User: A tryptophan in a loop of the transcriptional regulator WhiB lies within the site that this 88-residue minibinder is modelled to cover. What surrounds it?

Target: MENWRDHAMCRDEDPDLFFPIGNTGPALVQTEQAKAICHRCPVQTRCLEWAMDTGQAIGVWGGTSEAERRSLQRRRARAGRTPG

Starting binder: SPEEAELERRAIALIEKLERMLRRFPKASAKSRIKLERIHADLVSKREAGEDVLGQEFPIEMMERLAKRLEKRAKRNEANGLPLDAQQ

The predicted pose of the binder on its target:
Amino acid sequence: MENWRDHAMCRDEDPDLFFPIGNTGPALVQTEQAKAICHRCPVQTRCLEWAMDTGQAIGVWGGTSEAERRSLQRRRARAGRTPG
Amino acid sequence: SPEEAELERRAIALIEKLERMLRRFPKASAKSRIKLERIHADLVSKREAGEDVLGQEFPIEMMERLAKRLEKRAKRNEANGLPLDAQQ
């Protein structure tokens, strides 16, 4: 079984970048910087699926913020597996 | 399994390291201390909930790297008489 995590670009970056605190000015800039790295990551989609399936509560994963994943989880729970 | 046991040891070691850092650097700047507290709480909560440790390898790795970086910064700042979260 291939470990997709070996290809994750965030492993080559400052880990602090992916754990912003809050949702105000500087934290929003940091979040967008982390997302930009995820958008170039060859395993972005798999990372997002993993983060959703495991319920990661903190950090930027798969190009998504903590708040975005909470919203996505609520949508998945209401719709089952069929978006809206 | 051997992989599960190793990840369990890493998670426990990381939790203990975070607790030592929080005790050793009580004058932590708000940002670094908040980050240490957040990742510590996340790890403890997942273990108390009995979550599958194999699914946590990636966050454990990233949190280990974060803790190491914050520790290095805190030690450098302490040596220079600066707040633990100071950046140059």

Advisor: Every structure and outcome here is predicted, and none comes from a binding measurement. That tryptophan, Trp61, lines a target pocket with Trp4, Cys10 and Trp50. The binder's third helix places Phe58 there and lays Met62, Met63 and Leu66 against target Phe19, while its second helix covers target Ile21 and Ile58. Each step is compared with the template, the best design so far, and replacements carry forward only when they improve on it.

User: Binder Arg38 touches target Ile58 and forms a salt bridge with Glu66, while binder Arg65 hydrogen-bonds to the target backbone at Arg11 and Glu13. Does R38N/R65Y help or hurt?

Advisor: It hurts predicted binding badly, and the binder has no reliable placement. Removing an arginine from each helix probably costs polar anchors, though their shares cannot be separated.

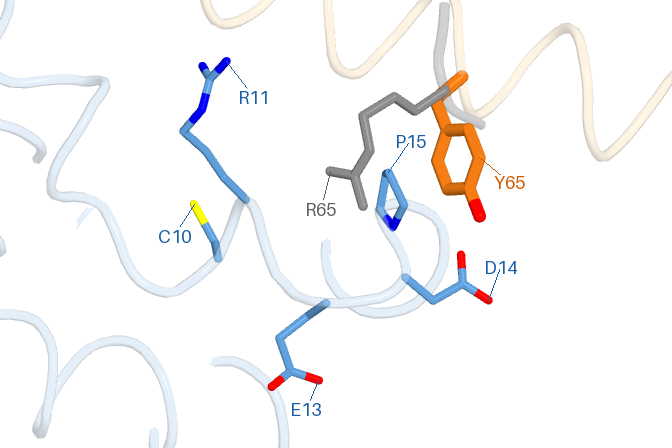
R65Y is shown with the old side chain gray, the new one orange and target residues, including Arg11, Glu13 and Pro15, blue. In every panel, a dashed line is a polar contact in that particular model; the text goes by what most predictions agree on, which may be fewer bonds.

User: Binder Ile34 rests on target Ile21, and binder Arg73 pairs with target Asp16. How does I34P/R73D stack up against the template?

Advisor: Roughly level in the prediction. Pro34 only grazes target Ile21 and Asp73 finds no lasting partner, suggesting that both original contacts are peripheral.

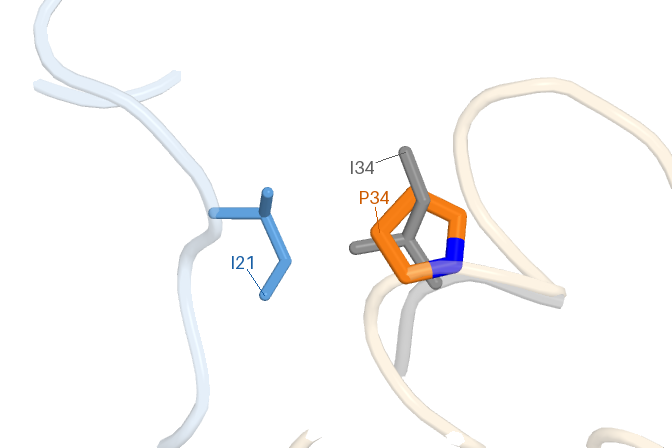
I34P is shown beside target Ile21.

User: Binder Glu57 brushes target Asn3, and binder Arg69 meets target Pro15 and pairs with Asp14. Does E57D/R69V improve binding?

Advisor: No, predicted binding is on a par. Val69 keeps only target Pro15, but Asp57 gains a salt bridge to target Arg5, and binder Pro59 reaches target Gln56. Gains and losses may cancel.

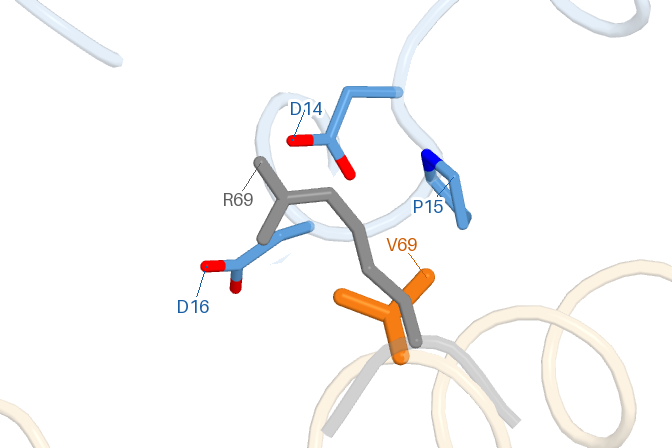
R69V is shown with target Asp14, Pro15 and Asp16.

User: Binder Lys35 pairs with target Asp16 and, like binder Arg65, hydrogen-bonds to the target backbone. Does K35R/R65K help or hurt?

Advisor: It hurts predicted binding, and the placement becomes uncertain. Both charges are preserved, so side-chain length and hydrogen-bond geometry probably matter at one or both positions.

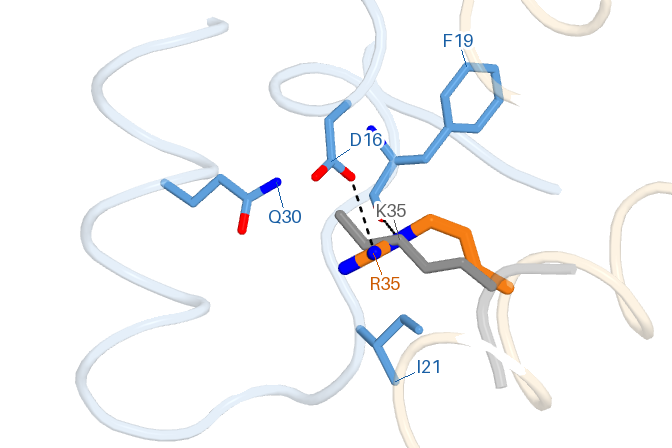
K35R is shown with target Asp16, Phe19 and Ile21.

User: Binder Arg38 pairs with target Glu66, and binder Phe58 fills the tryptophan pocket. How does R38F/F58Y compare with the template?

Advisor: Far behind it in the prediction, with no dependable arrangement to inspect. Burying a tyrosine hydroxyl could be costly, as could losing the salt bridge.

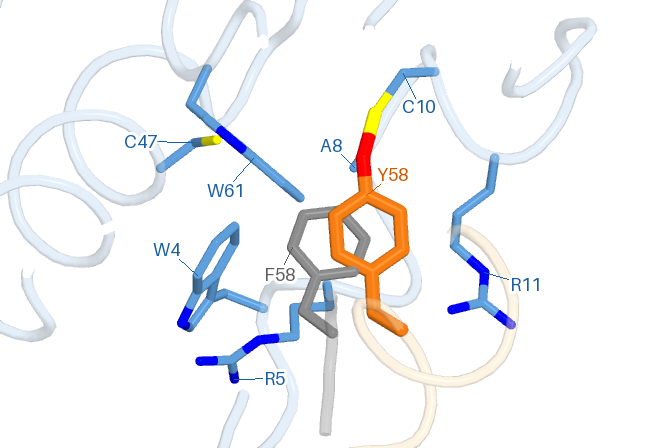
F58Y is shown among target Trp4, Cys10, Arg11 and Trp61.

User: Binder Lys31 skims target Ile21, and binder Ile39 leans on target Ile58. Does K31D/I39M improve binding?

Advisor: Yes, predicted binding improves, and this becomes the template. Asp31 and Met39 only brush those same target residues, and binder Lys35 loses its hydrogen bonds to the target backbone. The contacts do not explain the gain.

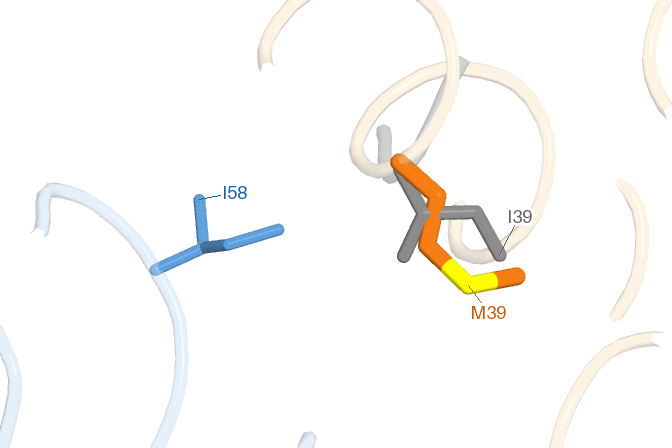
I39M is shown beside target Ile58.

User: With binder Phe58 in the pocket and binder Arg65 holding the target backbone, does F58A/R65K help or hurt?

Advisor: It hurts greatly in the prediction, leaving no trustworthy placement. Alanine would leave the pocket largely empty, and lysine cannot reproduce arginine's spread of hydrogen bonds. Either could contribute.

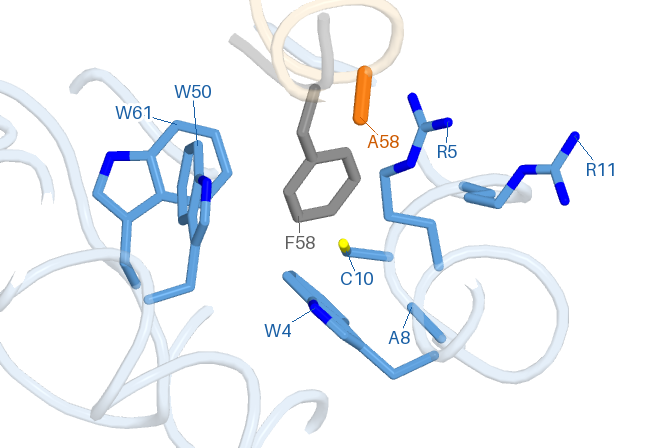
F58A is shown among target Trp4, Trp50 and Trp61.

User: Binder Ile34 touches target Ile21, and binder Asp42 touches target Ile58. Where does I34M/D42T stand against the template?

Advisor: Behind it on predicted binding. Both new residues keep those contacts, binder Arg38 reaches target Ile21, and binder Lys46 moves its hydrogen bond from target Gln56 to the Thr54 backbone. None of this clearly accounts for the decline.

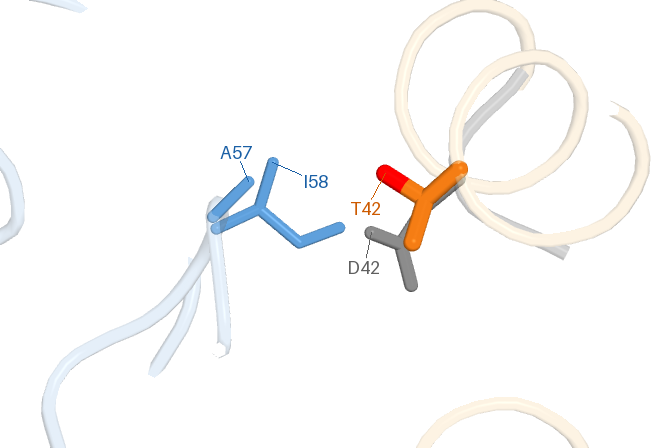
D42T is shown with target Ala57 and Ile58.

User: Binder Met63 lies against target Phe19 and Ile58, and binder Arg73 pairs with target Asp16. Is binding better with M63Q/R73K?

Advisor: No, predicted binding falls sharply, and the binder cannot be placed with confidence. Since position 73 tolerates aspartate in an earlier step, the likelier cause is polar glutamine facing a hydrophobic patch.

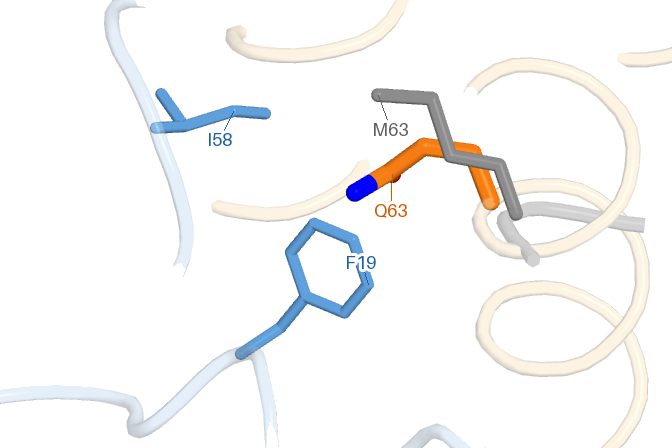
M63Q is shown with target Phe19 and Ile58.

User: Binder Ile34 meets target Ile21, while binder Phe58 spans the pocket from target Trp4 to Trp50. Does I34A/F58L help or hurt?

Advisor: It helps predicted binding greatly, and both replacements enter the template. Ala34 still touches target Ile21, and Leu58 contacts target Trp4, Arg5, Cys10, Arg11 and Trp61. Binder Glu57 also gains a hydrogen bond to target Asn3, although binder Asp31 now sits near the like charge of target Asp16. Smaller hydrophobic side chains may let the helices seat better, but neither replacement can be credited alone.

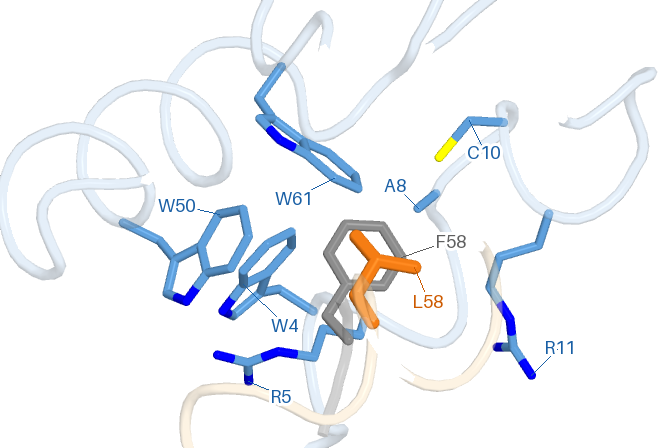
F58L is shown among target Trp4, Cys10, Trp50 and Trp61.

User: Binder Asp42 touches target Ile58, and binder Leu66 covers target Pro15, Asp16 and Phe19. How does D42P/L66K stack up?

Advisor: Far behind the template in the prediction, with its position unresolved. Proline may disrupt the second helix, while lysine would bring a charge against the ring of target Phe19.

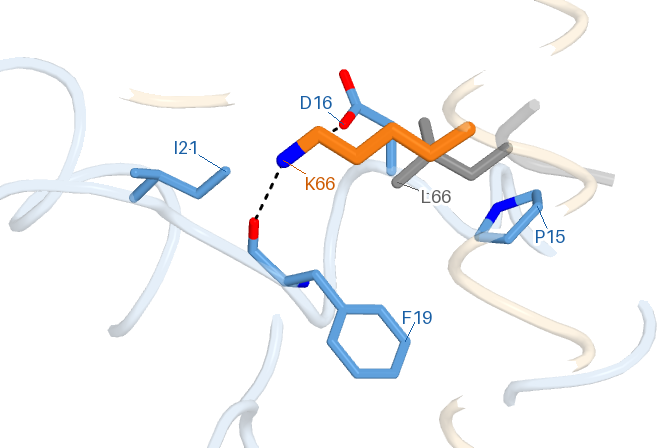
L66K is shown with target Pro15, Asp16 and Phe19.

User: Binder Leu58 occupies the pocket, and binder Met63 rests on target Phe19. Does L58G/M63R improve binding?

Advisor: No, predicted binding declines steeply, and no credible complex emerges. Glycine offers the pocket no side chain and arginine puts charge on a nonpolar surface, so both hydrophobic anchors are probably weakened.

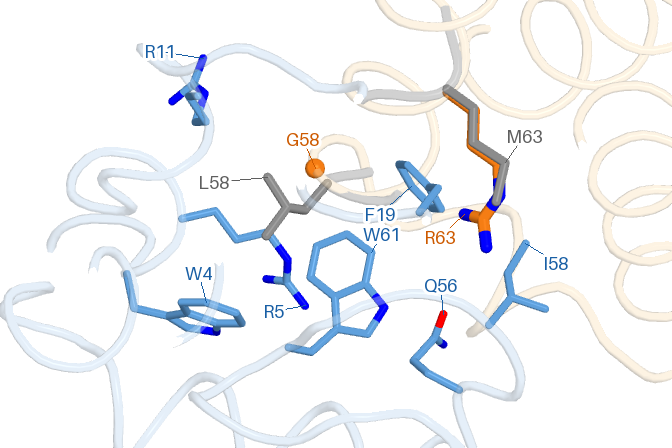
L58G/M63R is laid onto the earlier design's pose, with target Trp4, Phe19, Ile58 and Trp61.

User: Binder Ala34 touches target Ile21, and the backbone of binder Gly55 hydrogen-bonds to target Trp50. Does A34E/G55L help or hurt?

Advisor: Neither, as predicted, so the template stays. Both contacts survive, and Leu55 adds one with target Thr54. These positions seem to have room for the larger side chains without profiting from them.

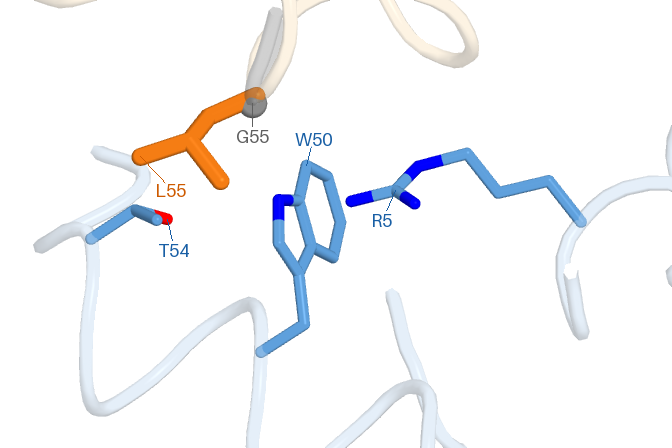
G55L is shown with target Arg5, Trp50 and Thr54.

User: Binder Asp42 still meets target Ile58, and binder Leu66 target Pro15, Asp16 and Phe19. How does D42S/L66Y compare with the template?

Advisor: Far behind it on predicted binding, and the binder shifts. Tyr66 lies against target Phe19, Ile21 and Ile58, Ser42 merely skims target Gly55 and Ala57, and binder Lys35 loses its salt bridge to target Asp16. The tyrosine's hydroxyl or the shorter serine may favor a poorer seating.

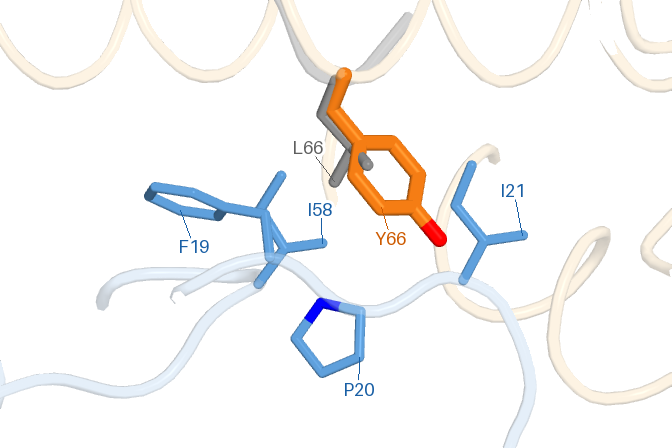
L66Y is shown near target Phe19, Ile21 and Ile58, with the old binder laid onto the new pose.

User: Binder Lys46 hydrogen-bonds to target Gln56, and binder Leu66 sits on the patch around target Phe19. Does K46R/L66F improve binding?

Advisor: Yes, predicted binding improves, making this the template. Arg46 hydrogen-bonds to the target backbone at Thr54 and Gly55, and Phe66 rests on target Phe19 and Ile21. Binder Lys35 trades target Asp16 for Glu66 and the Pro20 backbone. Arginine's several donors plausibly suit neighboring carbonyls, and a ring with no hydroxyl may suit the hydrophobic patch, but the two effects are not separated.

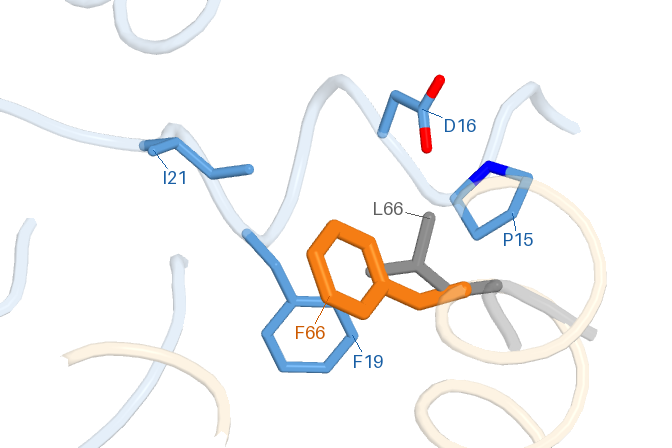
L66F is shown with target Pro15, Phe19 and Ile21.

User: Binder Ser32 grazes target Ile21, and binder Glu57 hydrogen-bonds to target Asn3, close to Asp6. Does S32D/E57D help or hurt?

Advisor: It hurts predicted binding severely. Asp32 makes little contact, while Asp57 engages target Arg5, Trp50, Thr54 and Gln56. The binder shifts, and its Lys35 loses target Pro20 and Ile21. New contacts in one place may come at the expense of the overall fit.

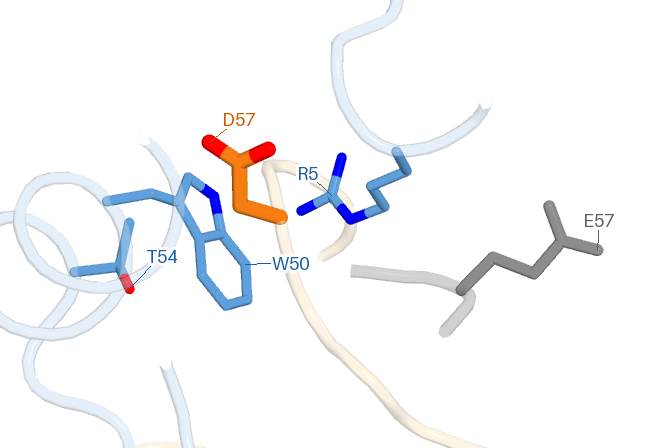
E57D is shown near target Arg5, Trp50 and Thr54, with the old binder laid onto the new pose.

User: Binder Arg46 holds the target backbone at Thr54 and Gly55, and binder Leu58 fills the pocket. How does R46K/L58F stack up against the template?

Advisor: Far behind it in the prediction. Lys46 returns to target Gln56, Phe58 adds target Trp50, and the binder loses hydrogen bonds to target Asn3 and Arg5. The larger ring may prop the helix away from the pocket's rim, though the lysine could share responsibility.

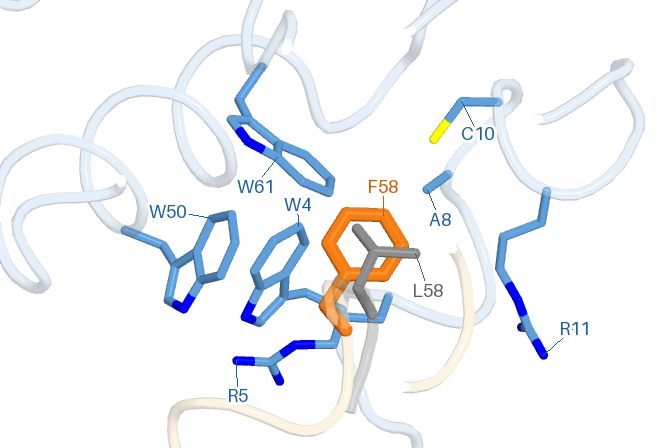
L58F is shown among target Trp4, Arg5, Trp50 and Trp61.

User: The backbone of binder Gly55 hydrogen-bonds to target Arg5 and Trp50, and binder Gln56 to the target's own Gln56. Is binding better with G55I/Q56S?

Advisor: No, predicted binding drops a long way. The binder sits differently, and neither new residue keeps a steady contact. Leucine is tolerated at position 55 in an earlier template, so size alone is an unlikely explanation. Isoleucine's branching near the backbone, or the lost glutamine bond, may matter more.

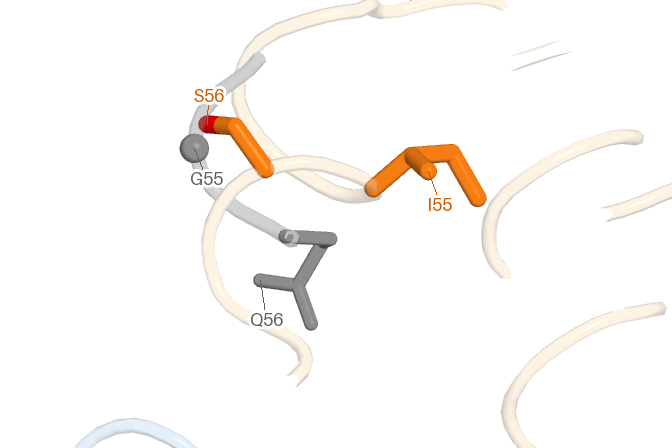
G55I/Q56S is shown with the old binder laid onto the new pose and no target residue close enough to draw.

User: Binder Arg46 bonds to the target backbone, and binder Arg69 pairs with target Asp14 and Asp16 over Pro15. Does R46K/R69M help or hurt?

Advisor: It hurts predicted binding. Lys46 again turns to target Gln56, Met69 only brushes target Asp14 and Pro15, and binder Lys35 swings back to target Asp16. Valine at position 69 is tolerated earlier, which points tentatively to the loss of Arg46, although the salt bridges may count for more in this template.

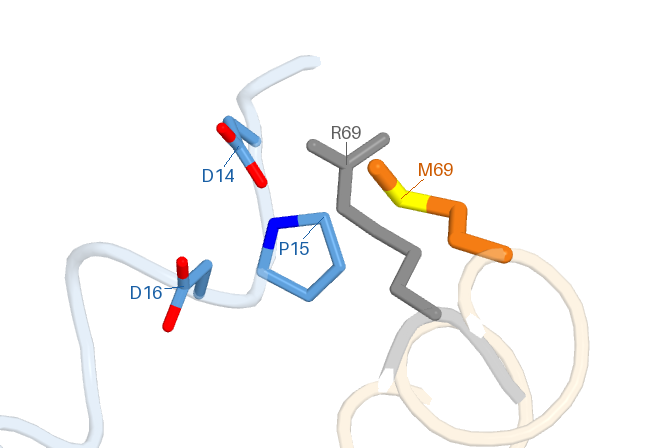
R69M is shown with target Asp14, Pro15 and Asp16.

User: Which design comes out best overall?

Advisor: The one carrying K31D/I34A/I39M/K46R/F58L/L66F. It is predicted to bind far better than the start, and its interface is modelled with confidence.

Final binder: SPEEAELERRAIALIEKLERMLRRFPKASADSRAKLERMHADLVSRREAGEDVLGQELPIEMMERFAKRLEKRAKRNEANGLPLDAQQ

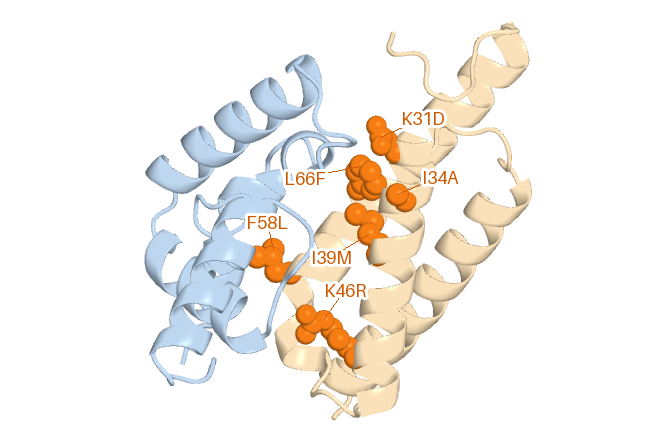
The whole final complex is shown with the target pale blue, the binder pale orange and the side chains that differ from the start as orange spheres.

User: What does this target want from a binder?

Advisor: The predictions favor a hydrophobic stripe along the binder's third helix: leucine at 58 in the tryptophan pocket, Pro59 against target Trp50 and Trp61, and Met62, Met63 and Phe66 around target Phe19. In the final design, binder Met39 joins that patch from the second helix.

Around this core, they favor long, positively charged side chains. Binder Arg46 and Arg65 hydrogen-bond to the target backbone, while binder Lys35 and Arg38 pair with target Glu66. Binder positions 34, 69 and 73 appear more forgiving.

They disfavor variants that empty the pocket, put polar or charged groups at binder positions 63 or 66, replace binder Arg38, Asp42, Arg46 or Arg65, or disturb the hydrogen bonds made by binder residues 55 to 57. Because the replacements come in pairs, each preference for a single position remains an inference.